Client: The target is the TfoX N-terminal domain-containing protein from Actinomycetes: MAYDRQLAERLREALDGQTHVREVSMFGGLSFMVNERLTVGANTNGDLLVRVDPSRVDALLGVNGAEWAEMSGRRMSKGWLVVSRSDVEPKAALRFWVDLALEHNAQDAGGKTADKPAEKTAGRARKKLT

The starting minibinder is: SLRALYRELVRRAGPAAPWVRRVYDRYMRRRGEGPMEESVARSFRRMLDALDRGRARAFLTALVVLDAFV

Backbone model:
Amino acid sequence: MAYDRQLAERLREALDGQTHVREVSMFGGLSFMVNERLTVGANTNGDLLVRVDPSRVDALLGVNGAEWAEMSGRRMSKGWLVVSRSDVEPKAALRFWVDLALEHNAQDAGGKTADKPAEKTAGRARKKLT
Amino acid sequence: SLRALYRELVRRAGPAAPWVRRVYDRYMRRRGEGPMEESVARSFRRMLDALDRGRARAFLTALVVLDAFV
């Protein structure tokens, strides 16, 4: 399985103004980490994966064809949406989703990050791990 | 086997072990919803390979990605 290279290039271009961006290839797809948090990606079907504020998901489902993201037939965690390749073909449509993802990324104070160890420390251990 | 990979990963994950357990437990609760076992096993193996090479960032990156997908 391989990600859609055209979509990946469009995402790379759309993120060109961001600092601290890196690519991660995993599960056959390509994801972009911004500030060490997952933000957007191109999945194996060539569709856009986008991380948005979980509290906005109900209002965003169906907007421009967005659906709850799945992997291997299973729903991903709340806040992950998938938008078909055709629905993001217009530059403005892709820009809309990338900007929304970047907005969430900038505001995600407790988000999962690759530069933090697991929450053995007081803050995260108190909130999440049991 | 996936369980063997899980046990080894938890043993070696240090401060990240509780996070690995949460991801595995979430996968196990939903394992009948689709054919995901090989993807999880591949991710665990990638995490162990990263730990073998002393690559903490690569390990945490794989964990972040797997956590999003399960």

Every structure and binding effect discussed here is a computed prediction, not a measurement.

What does P15->I/R31->M do to the binder?

Consultant: It is predicted to weaken binding greatly. Both are loop positions: P15 only grazes target P117, and R31 grazes target R74. The mutant has no reliable pose, and such faint contacts don't explain why. The starting design remains the incumbent.

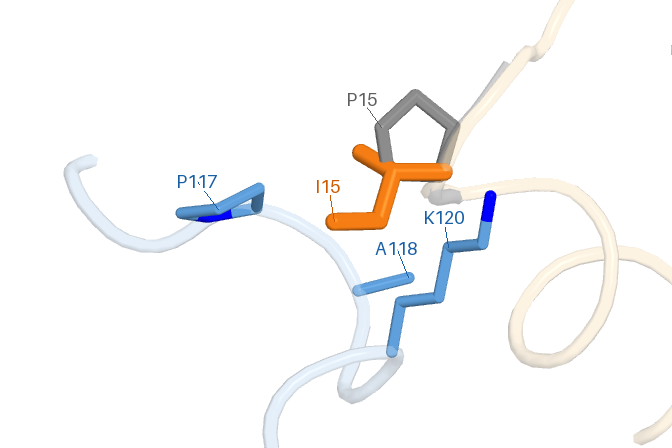
P15->I laid onto the earlier pose near target P117, A118 and K120, with the old side chain gray, the new one orange and target residues blue. Only one of the repeated predictions is pictured each time, with dashes for its possible hydrogen bonds; only those that persist from model to model count as bonds in the text.

Client: And P18->D/R57->D?

Consultant: Predicted affinity is far lower, and the mutant doesn't settle on the target. Binder P18, in helix 2, has no steady contact, but R57, in helix 4, lies against target R22 and forms a salt bridge with target E36. Aspartate would probably repel that glutamate, though either change could be responsible.

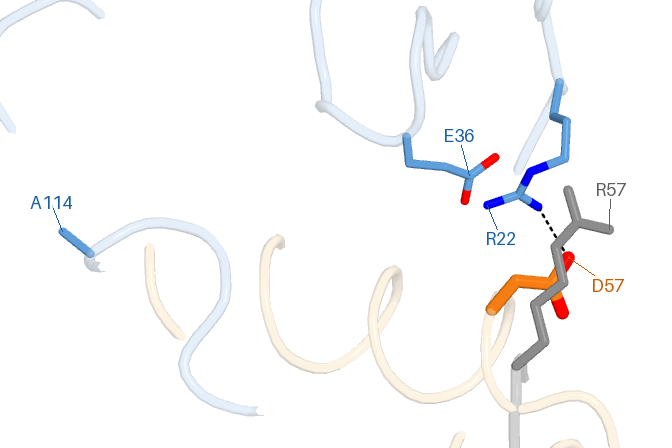
R57->D with target R22, E36 and A114.

Client: How does S39->T fare?

Consultant: It is inferior by the score. Serine and threonine both rest against target F27 from the binder's helix 3, so the contacts don't account for the loss. Threonine's branched side chain may sit less comfortably in the helix.

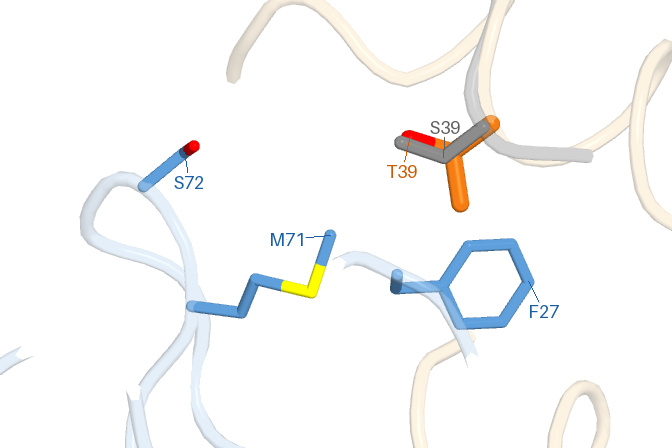
S39->T with target F27, M71 and S72.

Client: What about P35->N/S43->V?

Consultant: This pair is predicted to strengthen binding, and the mutant becomes the incumbent. In the binder's loop, P35 only brushes target S72, whereas N35 makes a backbone-to-backbone hydrogen bond with it, perhaps because asparagine has the backbone NH that proline lacks. In helix 3, S43 touches target F27, while the nonpolar valine reaches both F27 and M26. The backbone of binder R26 also gains a bond to target R74, though binder V64 leaves target A114. Neither change can be credited alone.

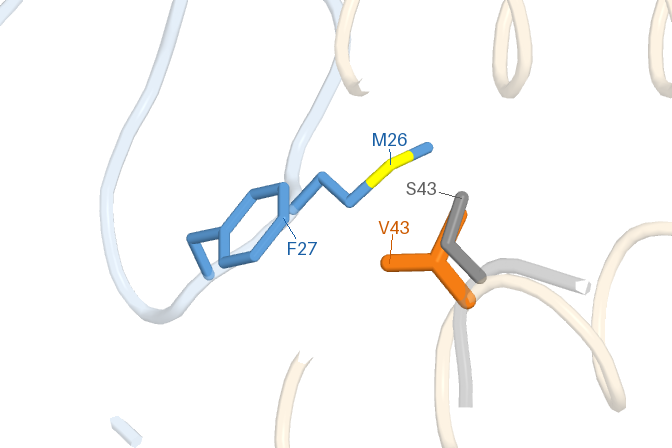
S43->V with target M26 and F27.

Client: With those carried forward, what does P15->E do?

Consultant: Predicted affinity drops sharply, and no dependable pose emerges. The incumbent's P15 lies against target K128, which might seem a good partner for glutamate. Since the mutant with isoleucine here also loses its pose, proline may be needed to shape the binder's loop.

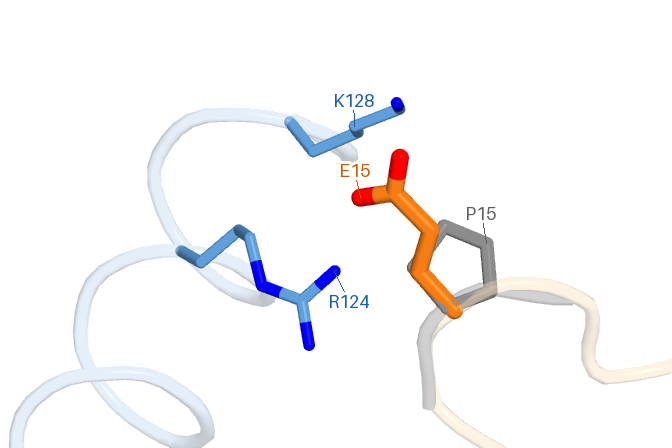
P15->E laid onto the earlier pose near target R124 and K128.

Client: What happens with R57->N/V65->W?

Consultant: That mutant is far inferior by the score and can't be placed with confidence. Asparagine cannot keep R57's salt bridge to target E36. Binder V65, also in helix 4, nestles against target M26, F27 and L38, where tryptophan may be too large. Either could explain the result.

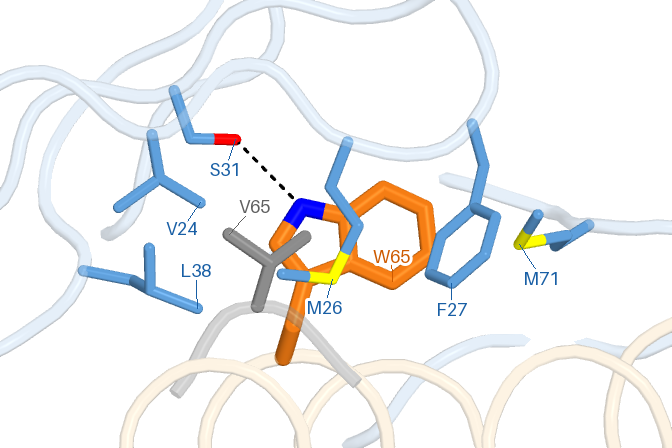
V65->W with target V24, M26, F27, S31 and L38.

Client: And Y27->T?

Consultant: It is predicted to weaken binding. Binder Y27, in helix 2, bonds to target R74 through its backbone, while threonine makes no lasting contact. The pose shifts, binder R26 and M36 lose target R74, and binder N35 loses target S72. The ring may help hold this part of the binder in position.

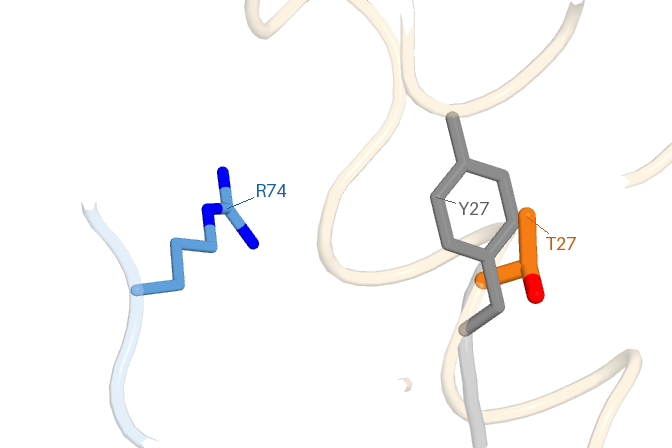
Y27->T with target R74.

Client: How about Y27->L/V65->Y?

Consultant: Predicted affinity is much lower. Binder L27 only skims target R74, and the hydrogen bonds from binder R26 and N35 disappear again. Y65 keeps valine's partners, target M26, F27 and L38, and adds hydrogen bonds to target S31 and the M26 backbone; binder V64 also regains target A114. Extra contacts thus don't guarantee a better prediction. Losing Y27 plausibly contributes, as it is costly alone, but bulk at 65 may hurt too.

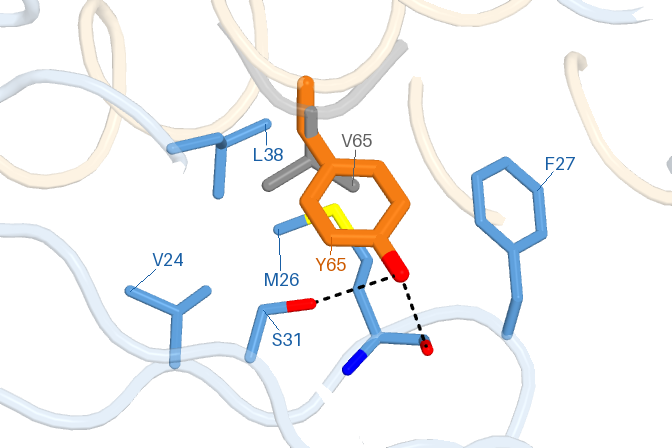
V65->Y with target V24, M26, F27, S31 and L38.

Client: What comes of G34->N/S39->L?

Consultant: The mutant is inferior by the score. G34, in the binder's loop, lightly touches target S72, G73 and R74, while asparagine leans on R74. Leucine at 39 adds target M71 to serine's contact with F27. However, binder Y27 and N35 lose their backbone bonds to the target. The loop may need glycine's flexibility, or position 39 may prefer a small residue, which would also fit the threonine result.

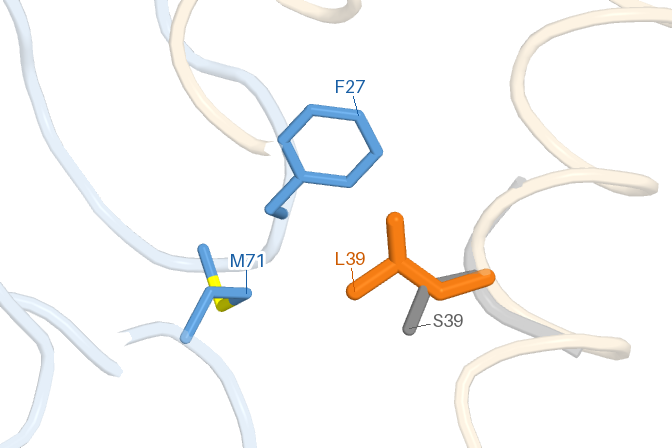
S39->L with target F27 and M71.

Client: And N35->Q/A68->L?

Consultant: Binding is predicted to weaken. Binder Q35 has no steady contact, so the bond to target S72 is gone. A68, near the end of helix 4, touches target W80 and bonds through its backbone to target S77. Leucine keeps all that and adds target M26, M71 and M76. The pose is different, however, so the loss is hard to assign to either change.

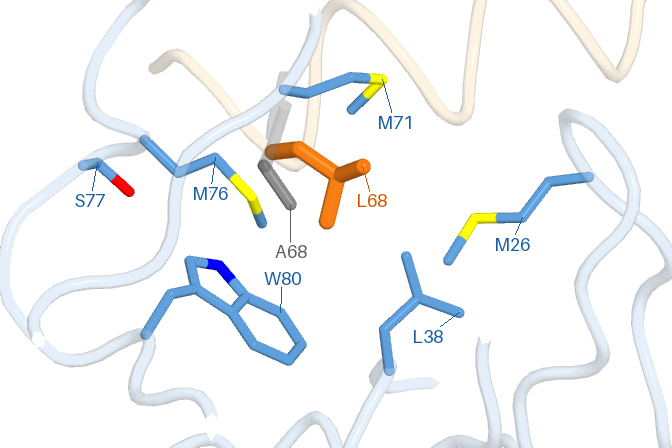
A68->L with target M26, M71, M76, S77 and W80.

Client: What does D67->Q do?

Consultant: It lowers predicted affinity. In the incumbent, this helix 4 aspartate just brushes target S77, and glutamine just brushes target D115, which explains little. In the starting design D67 forms a salt bridge with target K112, so its negative charge may matter.

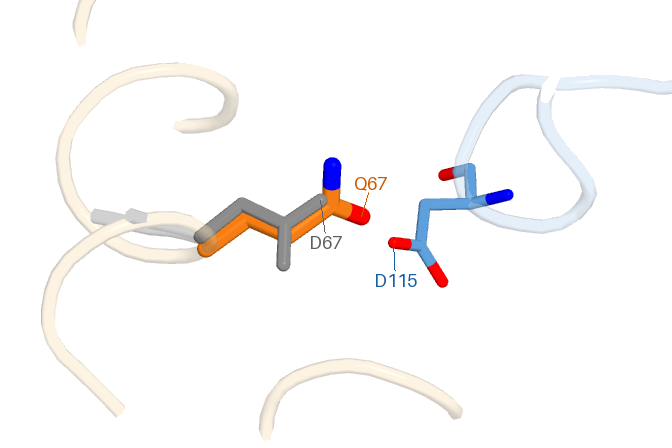
D67->Q with target D115.

Client: How does V43->W compare?

Consultant: It is far inferior by the score. Binder V43 fits against target M26 and F27, whereas tryptophan yields no trustworthy pose. The site seems to accept serine or valine but lack room for a large ring system.

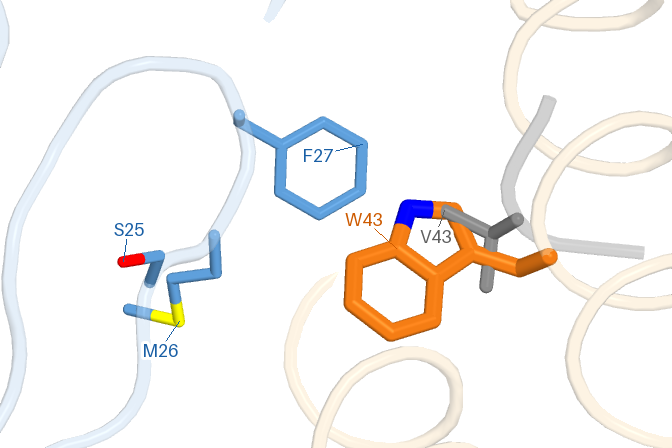
V43->W with target S25, M26 and F27.

Client: What about M36->E/A68->I?

Consultant: Predicted affinity is essentially unchanged, so the incumbent stays. M36, in the binder's loop, lies against target F27 and R74; glutamate finds no steady partner, not even that arginine. I68 keeps alanine's contacts with target S77 and W80 and adds target M71 and M76. A loss at 36 may offset a gain at 68, but the different pose makes that uncertain.

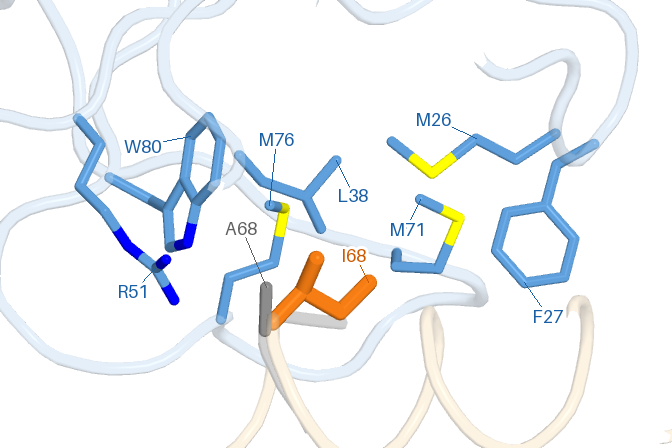
A68->I with target M26, F27, M71, M76 and W80.

Client: And F69->M?

Consultant: That change is predicted to weaken binding. F69, at the end of the binder's helix 4, sits against target F27, M71 and M76, and methionine keeps F27 and M71 but misses M76. The pose shifts, with binder V64 gaining target M33 and binder Y27 losing its bond to target R74. A broad, rigid ring probably fills this hydrophobic patch better than a flexible chain.

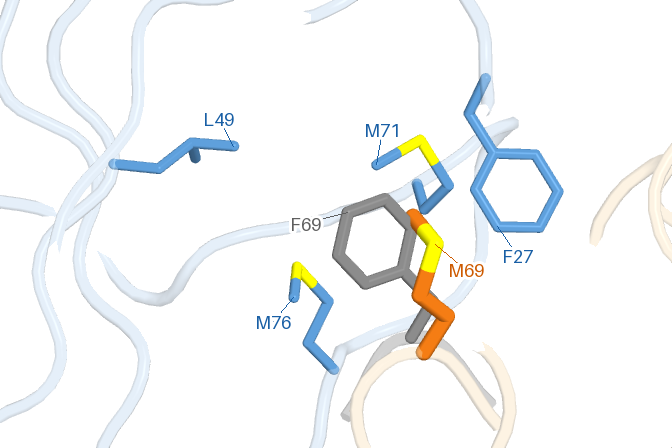
F69->M with target F27, L49, M71 and M76.

Client: What if it is F69->Q?

Consultant: Predicted affinity falls steeply, and no convincing pose remains. Glutamine would put a polar amide among target F27, M71 and M76. Together with the methionine result, this suggests that nonpolar character is essential here and aromatic shape adds to it.

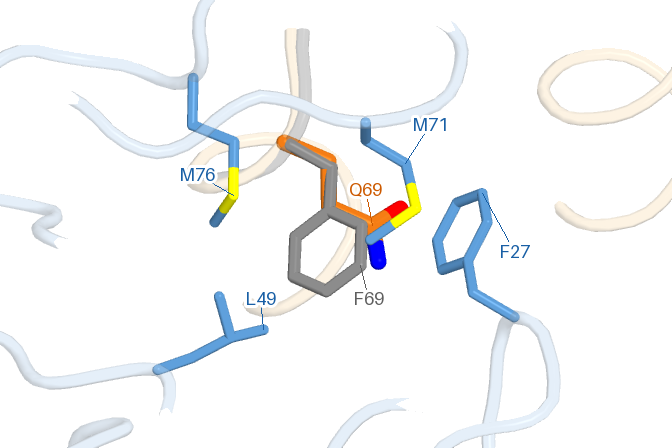
F69->Q laid onto the earlier pose near target F27, L49, M71 and M76.

Client: How does V64->K fare?

Consultant: It is superior by the score and becomes the incumbent. Valine, in the binder's helix 4, rests on target L38. Lysine gives that up, but hydrogen-bonds to the backbone of target E36 and forms a salt bridge with target E119. Its long, positively charged side chain apparently reaches polar partners at the edge of the hydrophobic patch.

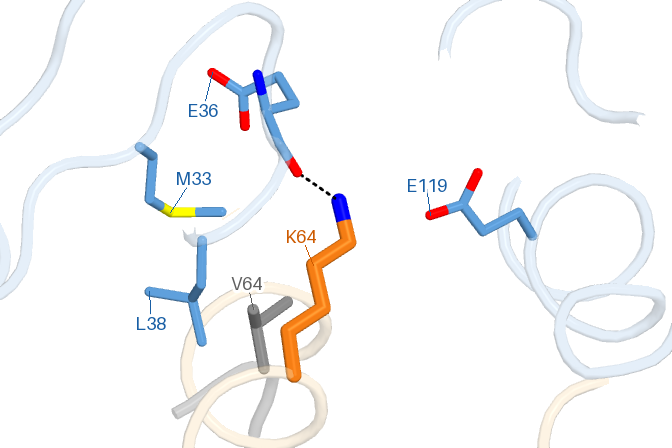
V64->K with target M33, E36, L38 and E119.

Client: With K64 kept, what about R31->N?

Consultant: The mutant is inferior by the score. Both residues only graze target R74, yet the backbone bonds from binder R26 to target R74 and from binder N35 to target S72 vanish, while binder T61 picks up target M33. Arginine may support the shape of the binder's loop, which would also fit the poor result for the mutant containing R31->M.

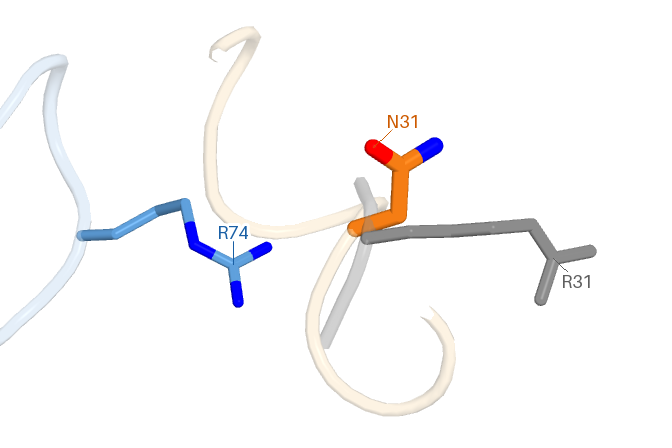
R31->N with target R74.

Client: And W19->Y/M36->I?

Consultant: Predicted affinity is higher, making this the incumbent. Neither tryptophan nor tyrosine at 19, in the binder's helix 2, has a steady target contact. Binder M36 touches target F27, M71 and R74, and isoleucine keeps M71 and R74 in a shifted pose. The contacts don't explain the gain, and either change may be behind it.

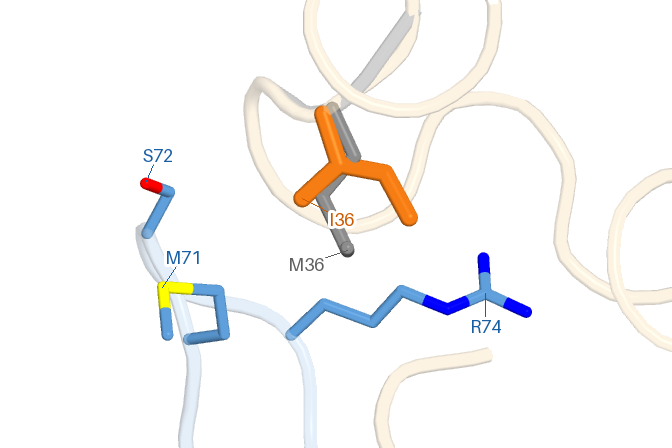
M36->I with target M71, S72 and R74, the old binder laid onto the new pose.

Client: Which design is best overall?

Consultant: The current incumbent, carrying W19->Y/P35->N/M36->I/S43->V/V64->K. It is far superior to the start by the score, and its interface is predicted with confidence. Its sequence is: SLRALYRELVRRAGPAAPYVRRVYDRYMRRRGEGNIEESVARVFRRMLDALDRGRARAFLTALKVLDAFV

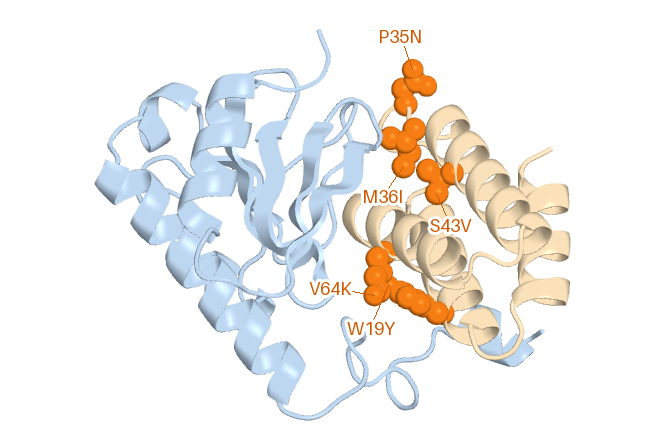
The whole final complex, with the target pale blue, the binder pale orange and side chains that differ from the start as orange spheres.

Client: So what does this target want from a binder?

Consultant: The predictions favor well-fitted nonpolar side chains on the patch formed by target M26, F27, L38, M71 and M76. On the binder, that means phenylalanine at 69, valine at 43 and 65, and a small serine at 39, with I36 against target M71 and R74.

Around that patch, they favor long, positive side chains directed at target E36: binder R57 for the salt bridge and K64 for the backbone hydrogen bond. Nearby, binder T61 bonds to target R22 and binder R46 rests on target M26. They also favor backbone hydrogen bonds along the target loop holding S72, R74, R75 and S77, made by binder R26, R30, N35, D67, A68 and V70. Binder P15, Y27, R31 and D67 seem worth keeping even though their side chains make little direct contact.

The predictions argue against a polar residue at binder position 69 and tryptophan at 43. Less certainly, because those changes come in pairs, they disfavor large aromatics at 65 and removing the positive charge at 57. Added bulk is also best avoided when its new contacts come at the cost of the backbone bonds to target S72 and R74.